Teaching a nanobody to hold a PAP2 family phosphatase

The target is a phosphatase PAP2 family protein from Sphingobacterium, and the binder is a nanobody; residues are numbered in order along each chain, not by an antibody scheme.

Target sequence: MLWKRFFLLFFCWVAYSTGTFGQEVFPQENFDITTLRNIARTRSDTKSHMFRAISDANNYVNIGVPIGLFAVGAINGDKTMRQNALYIGTSTAITAVVNYGIKQLFKRKRPFRKYNNFVAVTQPSGYAFPSGHTSSAFSTAVSLSGVYPKWYVIAPALVWSSSVAYSRMYLGVHYPSDIAAGALLGSGLATGVHLIRK

Starting nanobody, the first template: DVQLQASGGGSVQAGGSLRLSCVASQNLDSFDNTGWYRQVPGSQRERVALIGGDNTEYAGSVEGRFTISRDNAKNSIYLQMNNLKPEDSAVYYCRAYSSSTYWGQGTQVTVSS

Co-folded model of the target and the binder:
Amino acid sequence: MLWKRFFLLFFCWVAYSTGTFGQEVFPQENFDITTLRNIARTRSDTKSHMFRAISDANNYVNIGVPIGLFAVGAINGDKTMRQNALYIGTSTAITAVVNYGIKQLFKRKRPFRKYNNFVAVTQPSGYAFPSGHTSSAFSTAVSLSGVYPKWYVIAPALVWSSSVAYSRMYLGVHYPSDIAAGALLGSGLATGVHLIRK
Amino acid sequence: DVQLQASGGGSVQAGGSLRLSCVASQNLDSFDNTGWYRQVPGSQRERVALIGGDNTEYAGSVEGRFTISRDNAKNSIYLQMNNLKPEDSAVYYCRAYSSSTYWGQGTQVTVSS
């Protein structure tokens, strides 16, 4: 029941944003760009290499977790672990597809493409809203935590997904609102797919 | 390996101008961004100006006085420094960023009052 409220609120926000047609789809954007400029003032070479590495590792983690769980489950004859692996992989795959669709609907320009006085650490192609790194990281973290609800799984998973999310703002490639929407999307889809499994 | 050769430093009086140049050993489009940093002895290097694609970014202390530009045909990055102040005196380094960070040798800028 709570996930229905989450999806309704999220899709109402998406519909509100698209239903306001015109240039002002993101009314919080002044806060968004100000936050990115503040983060950019803290940049150093060491931190930039670290956050780039965290960001680049995201897809390996998203693929490695379900593949690793499936392989161990297959070797040990653990059907539950294989089913959990498929759930995690499916949740994150669905999240990626939905995230891509929302990007094509909104076509939000990335910070460094809209503001000629803002330089990002890296320059990925594509659209900003929502953050695909964030949504996929949170989908993997929340789905993993749902099937293995132990503190030593939950805490590292959420630390990781939060680090990935922050890395995107640090690199200057996503707005805070892209990050927030991505986190909600990934977490919500992971939760929704989990409830359907029951 | 990436090589960066900085030049154009020197001594000027306050209010004067200098133009720094940095020549890279490879195409500038191979980097995510390039720019200029400066360092006063005893302090950390501080960002002066960045250029990435068509975007530029300046430190607040130099905005309006310094202009960064690039010439892809010459693999060169320039820093035009106008209305120089004594506090602009430092060693200036060019920098290129991609998967790794590359630094040029410093060039001294000295602004006398």

Everything said here about structure or binding was computed by a prediction model; none of it was measured in a laboratory.

The first candidate carries D32Y+L50W+N55F+T56L, and this variant is predicted to be a far weaker binder than the template. D32, in CDR1, pairs its negative charge with the target's R52. The other three sit in CDR2: L50 packs on V119, N55 hydrogen-bonds through its side chain to the backbone of F112, Y115 and F118, and T56 makes a backbone-to-backbone bond with N116. With all four replaced, the model settles on no clear pose. Lost charge and polarity may contribute, but the shares cannot be separated. The template is unchanged.

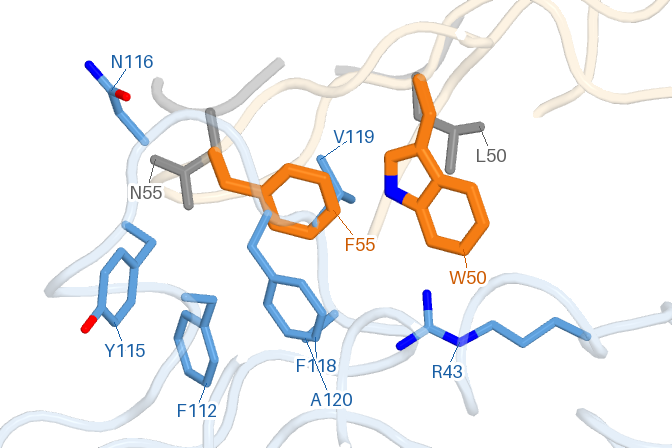
Close-up of N55F and L50W laid onto the template's pose, with the old side chains gray, the new ones orange and target residues including N116, F118 and V119 blue. Only one of the repeated predictions is pictured each time, with dashes for its possible hydrogen bonds; the discussion ignores those that don't recur across predictions.

The next candidate makes one substitution in CDR2, N55Y. Put simply, it is predicted to make this binder stick to the target far less tightly. N55 is small and polar, and its side chain reaches three backbone positions on the target while resting against N116. Once tyrosine replaces it, no trustworthy pose emerges. Tyrosine is polar at its tip but much bulkier, so size is a likely problem. N55 stays.

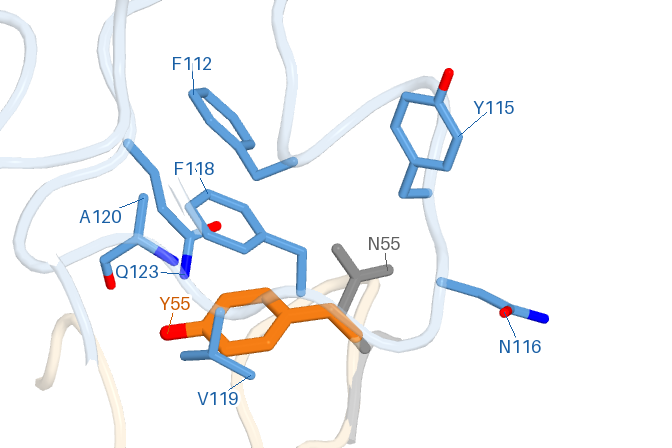
Close-up of N55Y laid onto the template's pose, near F112, Y115, N116 and F118 of the target.

Now consider N55L+S99D, which pairs the same CDR2 position with one in CDR3. In comparison to the template, the binder carrying both is expected to show a large loss of affinity for the target. Leucine cannot make the hydrogen bonds that N55 makes. S99 only grazes the target's H49 and R52, and an aspartate there might have been expected to suit R52's positive charge. Even so, the predicted pose is lost, and the pair does not reveal which change matters more. Neither is kept.

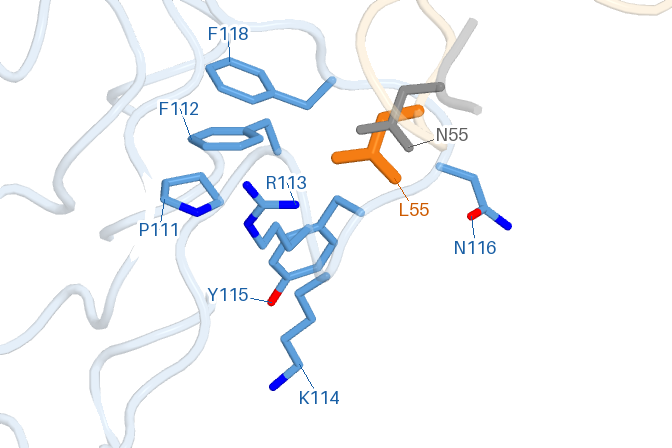
Close-up of N55L, with F112, Y115, N116 and F118 among the target residues drawn.

G52L replaces a CDR2 glycine with a larger, greasy side chain. Against the template, this variant is predicted to lose heavily on affinity. G52 has only slight contact with the target's V119 and Q123, yet the model finds no dependable pose for the leucine version. The likeliest reading is that there is little spare room here, so a residue that contributes few contacts can still matter by staying small. The glycine remains.

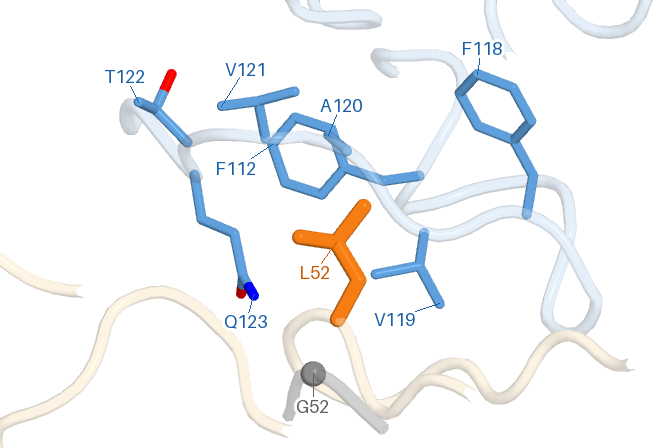
Close-up of G52L laid onto the template's pose, with V119 and Q123 among the target residues drawn.

S99Y returns to CDR3 with an aromatic side chain, and this variant is predicted to be a stronger binder than the template. Where S99 merely grazed H49 and R52, Y99 lies against R52, and its backbone bonds to H49. Nearby, the binder's Y97 gains a hydrogen bond to R52. A broad aromatic ring beside a positively charged arginine is a favorable pairing, which probably helps. As the only substitution, S99Y earns the credit and joins the template.

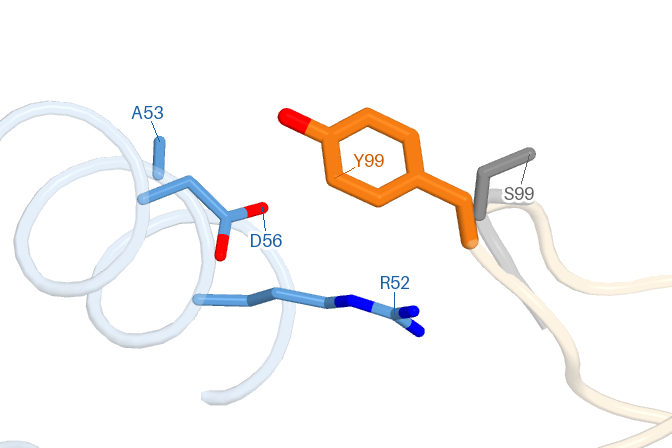
Close-up of S99Y beside R52, A53 and D56 of the target.

N33F changes CDR1. Put simply, it is predicted to make this binder stick to the target less tightly. In the template, N33 has light contact with V119, A120 and V121 on the target. F33 packs more fully on V119 and V121, which looks like an improvement on paper. The contacts therefore do not explain the result, and the case is a useful warning: more touching is not always better binding. N33 is retained.

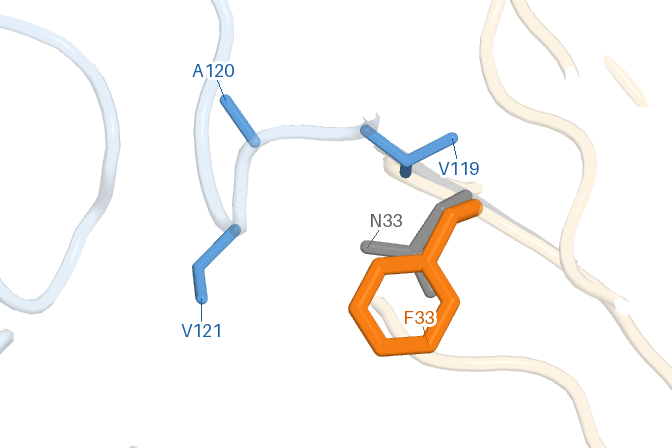
Close-up of N33F near V119, A120 and V121 of the target.

The following candidate combines N33Y in CDR1, G52A in CDR2, and S98G and S100G in CDR3. In comparison to the template, the binder carrying all four is predicted to show a loss of affinity for the target. Y33 packs on V119 and V121, and G98 keeps the backbone bond to R52 that S98 makes. Y97 now rests on S48 but gives up its hydrogen bond to R52. That lost bond may be part of the cost, though four changes at once leave the cause open. None is adopted.

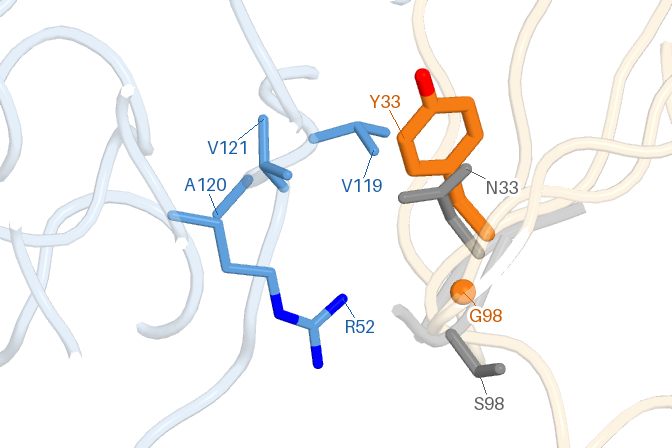
Close-up of N33Y and S98G, with R52, V119, A120 and V121 of the target.

D32N+N33M+T34M+D54S spans CDR1 and CDR2. Against the template, this variant is predicted to win on affinity. D32 had a salt bridge to R52; N32 exchanges it for uncharged hydrogen bonds to R52 and Q123, while its backbone bond to Q123 persists. M33 packs on V119 and V121, where N33 had little contact. Positions 34 and 54 have no steady target contact before or after. Methionine's greasy side chain suits those valines, a plausible part of the gain, but the credit belongs to the set. All four are carried forward.

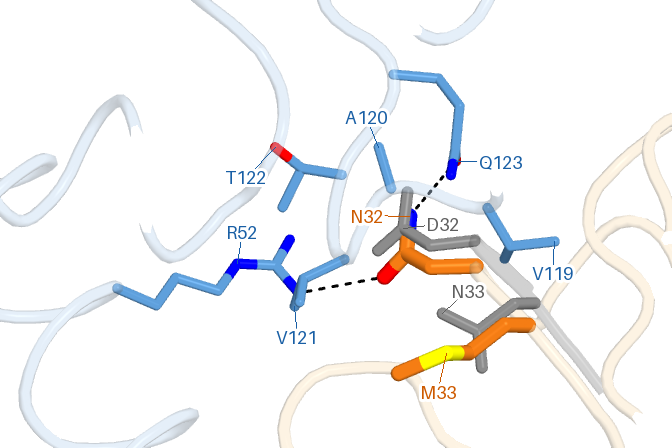
Close-up of D32N and N33M, with R52, V119, V121 and Q123 among the target residues drawn.

R95K+S100G changes two CDR3 positions, and the variant is predicted to be a stronger binder than the template. R95 forms a salt bridge with the target's D45, and K95, also positively charged, preserves it. G100 comes into slight contact with H49, where S100 had no lasting contact, and Y97 now also packs on S48. Keeping the positive charge opposite D45 fits the result, but the gain cannot be assigned to either substitution alone. Both enter the template.

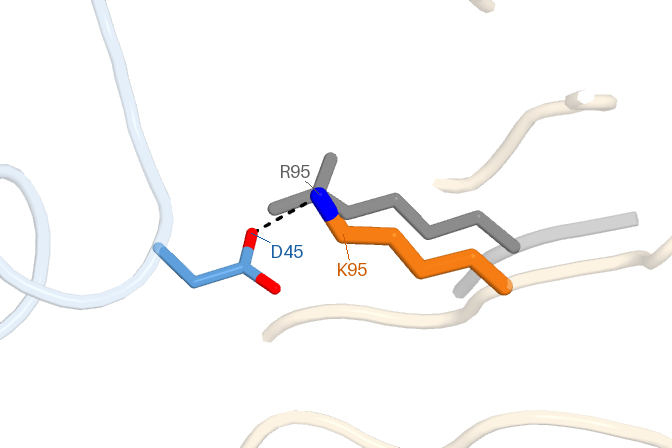
Close-up of R95K facing D45 of the target.

M33D+T101K places a negative charge in CDR1 and a positive one in CDR3. Put simply, the pair is predicted to make this binder stick to the target far less tightly. M33 packs on V119, while T101 rests on D45 and hydrogen-bonds to H49. The model no longer offers a convincing pose. A charged aspartate is a poor match for greasy V119, which may be one cause; lysine's attraction to D45 evidently does not rescue the pair. The template keeps M33 and T101.

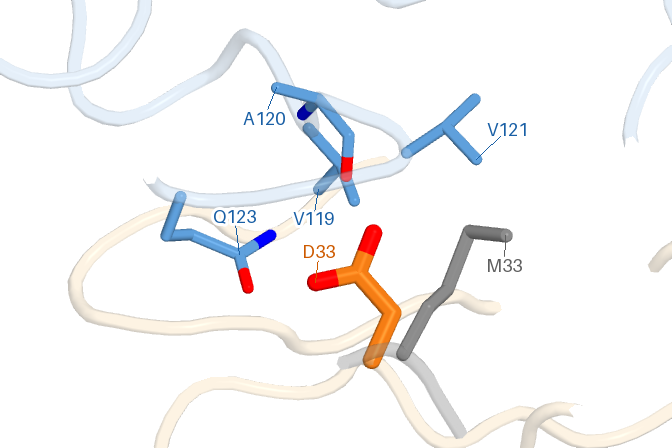
Close-up of M33D laid onto the template's pose, near V119, A120, V121 and Q123 of the target.

L50F+T56R in CDR2 is joined by Y97H+S98K in CDR3. In comparison to the template, the binder carrying them is modelled with a large loss of affinity for the target. Y97 is a busy residue: it packs on S48, H49 and V121, and its side chain bonds to the backbone of S48. S98 uses its backbone to bond to R52. After the changes, the placement on the target is uncertain. A lysine near positively charged R52 could be unfavorable, but no single culprit can be named. All four are dropped.

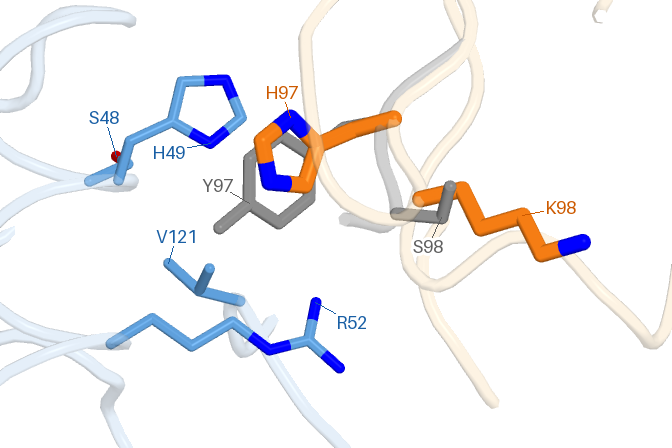
Close-up of Y97H and S98K laid onto the template's pose, near S48, H49, R52 and V121 of the target.

The next set is N32I in CDR1 with S98G, Y99D and T101D in CDR3. Against the template, this variant is predicted to lose by a wide margin on affinity. I32 no longer makes the hydrogen bonds of N32 to R52 and Q123, and D99 gives up Y99's packing on R52. G98 keeps its backbone bond to R52, and D101 still bonds to H49 but puts its negative charge close to D45's. Like charges repel, so that is one probable cost among several. The template does not change.

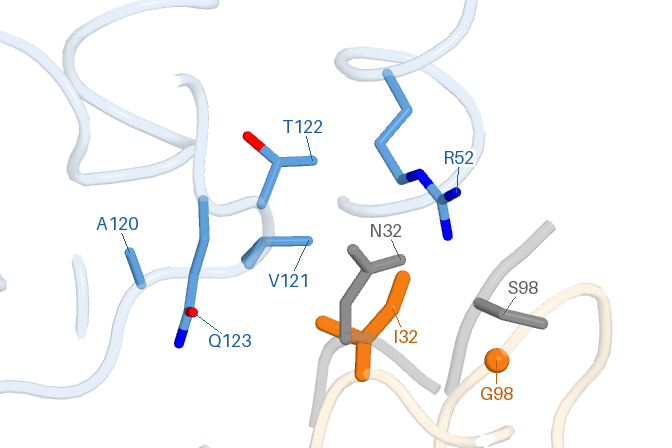
Close-up of N32I and S98G, with R52, T122 and Q123 among the target residues drawn.

G52Y+S98P+G100R+T101N touches CDR2 once and CDR3 three times, and the variant is predicted to be a far weaker binder than the template. Two glycines give way to large side chains, S98 with its backbone bond to R52 becomes proline, and T101, which meets D45 and H49, becomes asparagine. No reliable pose remains. Added bulk is a reasonable suspect, yet the four effects cannot be told apart. None is kept.

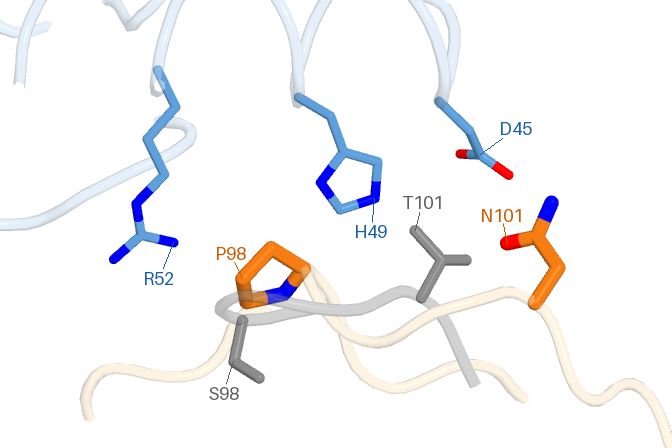
Close-up of S98P and T101N laid onto the template's pose, near D45, H49 and R52 of the target.

T56V is a single CDR2 substitution. Put simply, it is predicted to make this binder stick to the target about as tightly as before. T56 contacts N116 through a backbone-to-backbone hydrogen bond, and V56 makes the same one. Because the side chain is not what forms that bond, exchanging it probably matters little. Y97 loses its packing on S48, without a clear predicted penalty. With no advantage shown, T56 stays in the template.

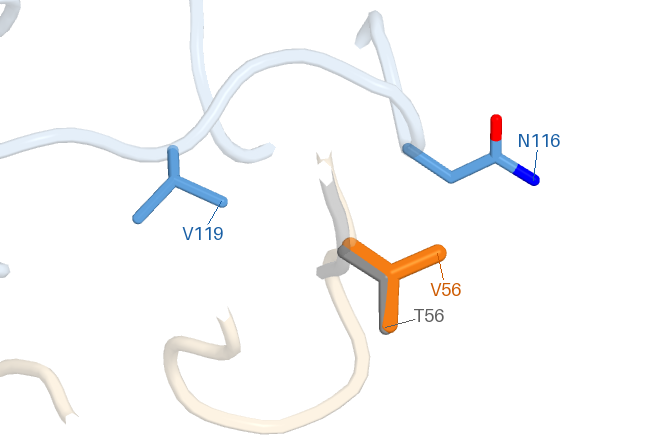
Close-up of T56V beside N116 and V119 of the target.

G100P alters CDR3. In comparison to the template, the binder carrying it is predicted to show a loss of affinity for the target. G100 itself only skims H49, and P100 has no lasting contact. The larger changes are next door: S98 loses its backbone bond to R52, and Y99 no longer packs on that arginine. Proline is rigid, so it may disturb how the loop presents its neighbors. The glycine is retained.

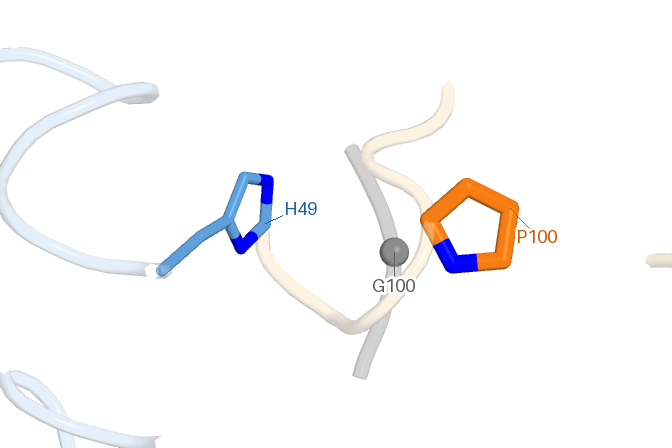
Close-up of G100P near H49 of the target.

N32Y tests CDR1 alone. Against the template, this variant is predicted to lose on affinity. N32 hydrogen-bonds to R52 through its side chain, packs on T122 and bonds to Q123 through its backbone. Y32 keeps the last two but loses the first. Y97 picks up a hydrogen bond to R52, which apparently does not make up the difference. The small polar asparagine looks better suited to this spot, and it stays.

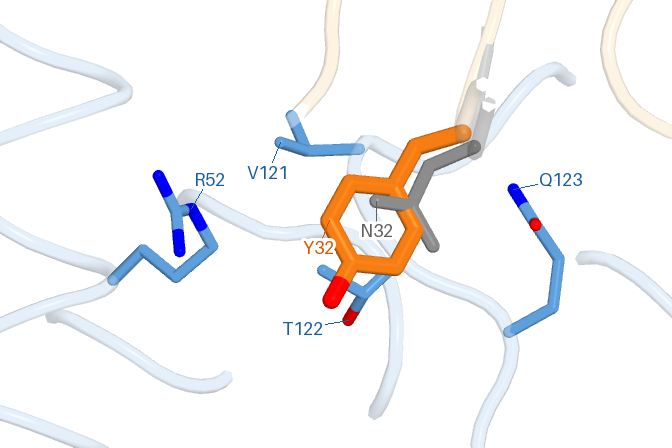
Close-up of N32Y, with R52, V121, T122 and Q123 of the target.

L50F exchanges one greasy CDR2 side chain for another, and the variant is predicted to be a far weaker binder than the template. L50 packs on V119, and with phenylalanine the model cannot place the binder with confidence. Both residues are hydrophobic, so greasiness alone is not enough; the ring's different size and shape may be what fails to fit. L50 remains.

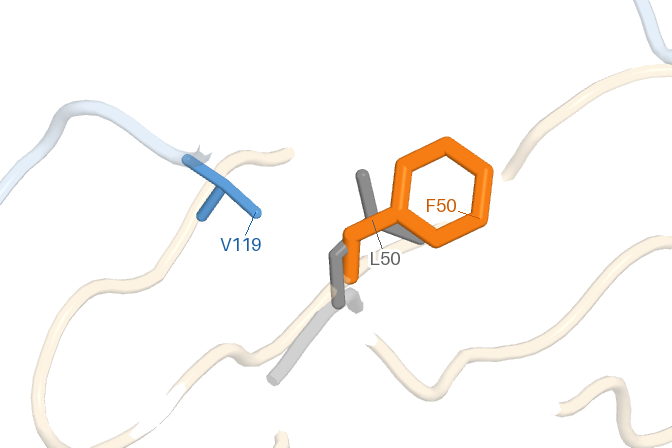
Close-up of L50F near V119 of the target.

T56Q+Y97L pairs a CDR2 substitution with one in CDR3. Put simply, it is predicted to make this binder stick to the target less tightly. Q56 keeps the backbone bond to N116. L97, however, only brushes H49 and V121, losing the hydrogen bond to S48 and the fuller packing of Y97. Those losses are the likelier reason, though the pair was not separated. Neither substitution is adopted.

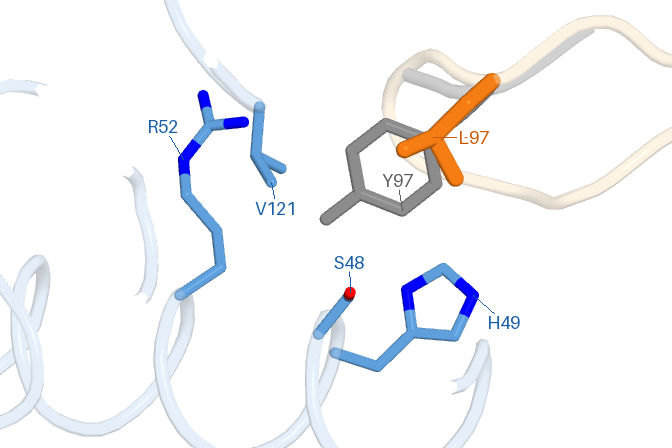
Close-up of Y97L near S48, H49, R52 and V121 of the target.

The best design is therefore the template carrying S99Y, D32N, N33M, T34M, D54S, R95K and S100G. It is predicted to bind far more strongly than the starting nanobody, with a confident modelled interface.

Best design: DVQLQASGGGSVQAGGSLRLSCVASQNLDSFNMMGWYRQVPGSQRERVALIGGSNTEYAGSVEGRFTISRDNAKNSIYLQMNNLKPEDSAVYYCKAYSYGTYWGQGTQVTVSS

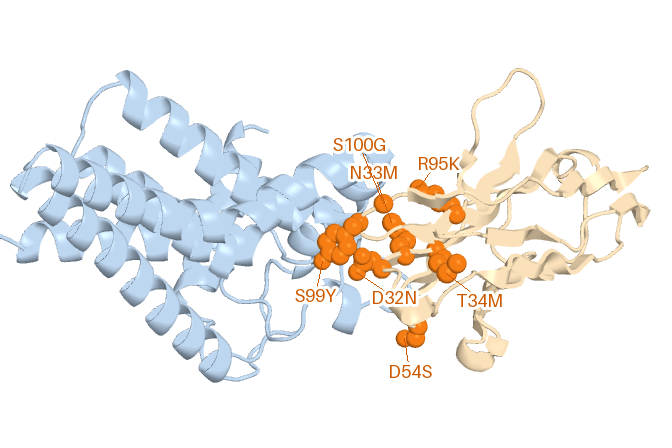
The whole final complex, with the target in pale blue, the binder in pale orange and the side chains that differ from the start as orange spheres.

What this target wants, as far as the predictions favor anything, is a small, well-fitted CDR2. N55 should stay a compact polar residue that can bond to the target's backbone, L50 should stay leucine, and G52 should stay small. T56 is more forgiving, since valine is tolerated. E57 also bonds to the backbone of V119, but it was never varied.

In CDR1, the predictions favor a small polar N32 near R52 and Q123. M33 suits V119 within a successful set, whereas phenylalanine alone does worse. In CDR3, they favor a positive charge at 95 facing D45, tyrosine at 97, and an aromatic ring at 99 against R52. Position 98 works through its backbone, so proline is a risk there, though tried only in a group. G100 is better not made proline, and T101 is best left alone, since every replacement came in a losing combination. Above all, avoid bulk where the fit is close, and do not count contacts as proof of affinity.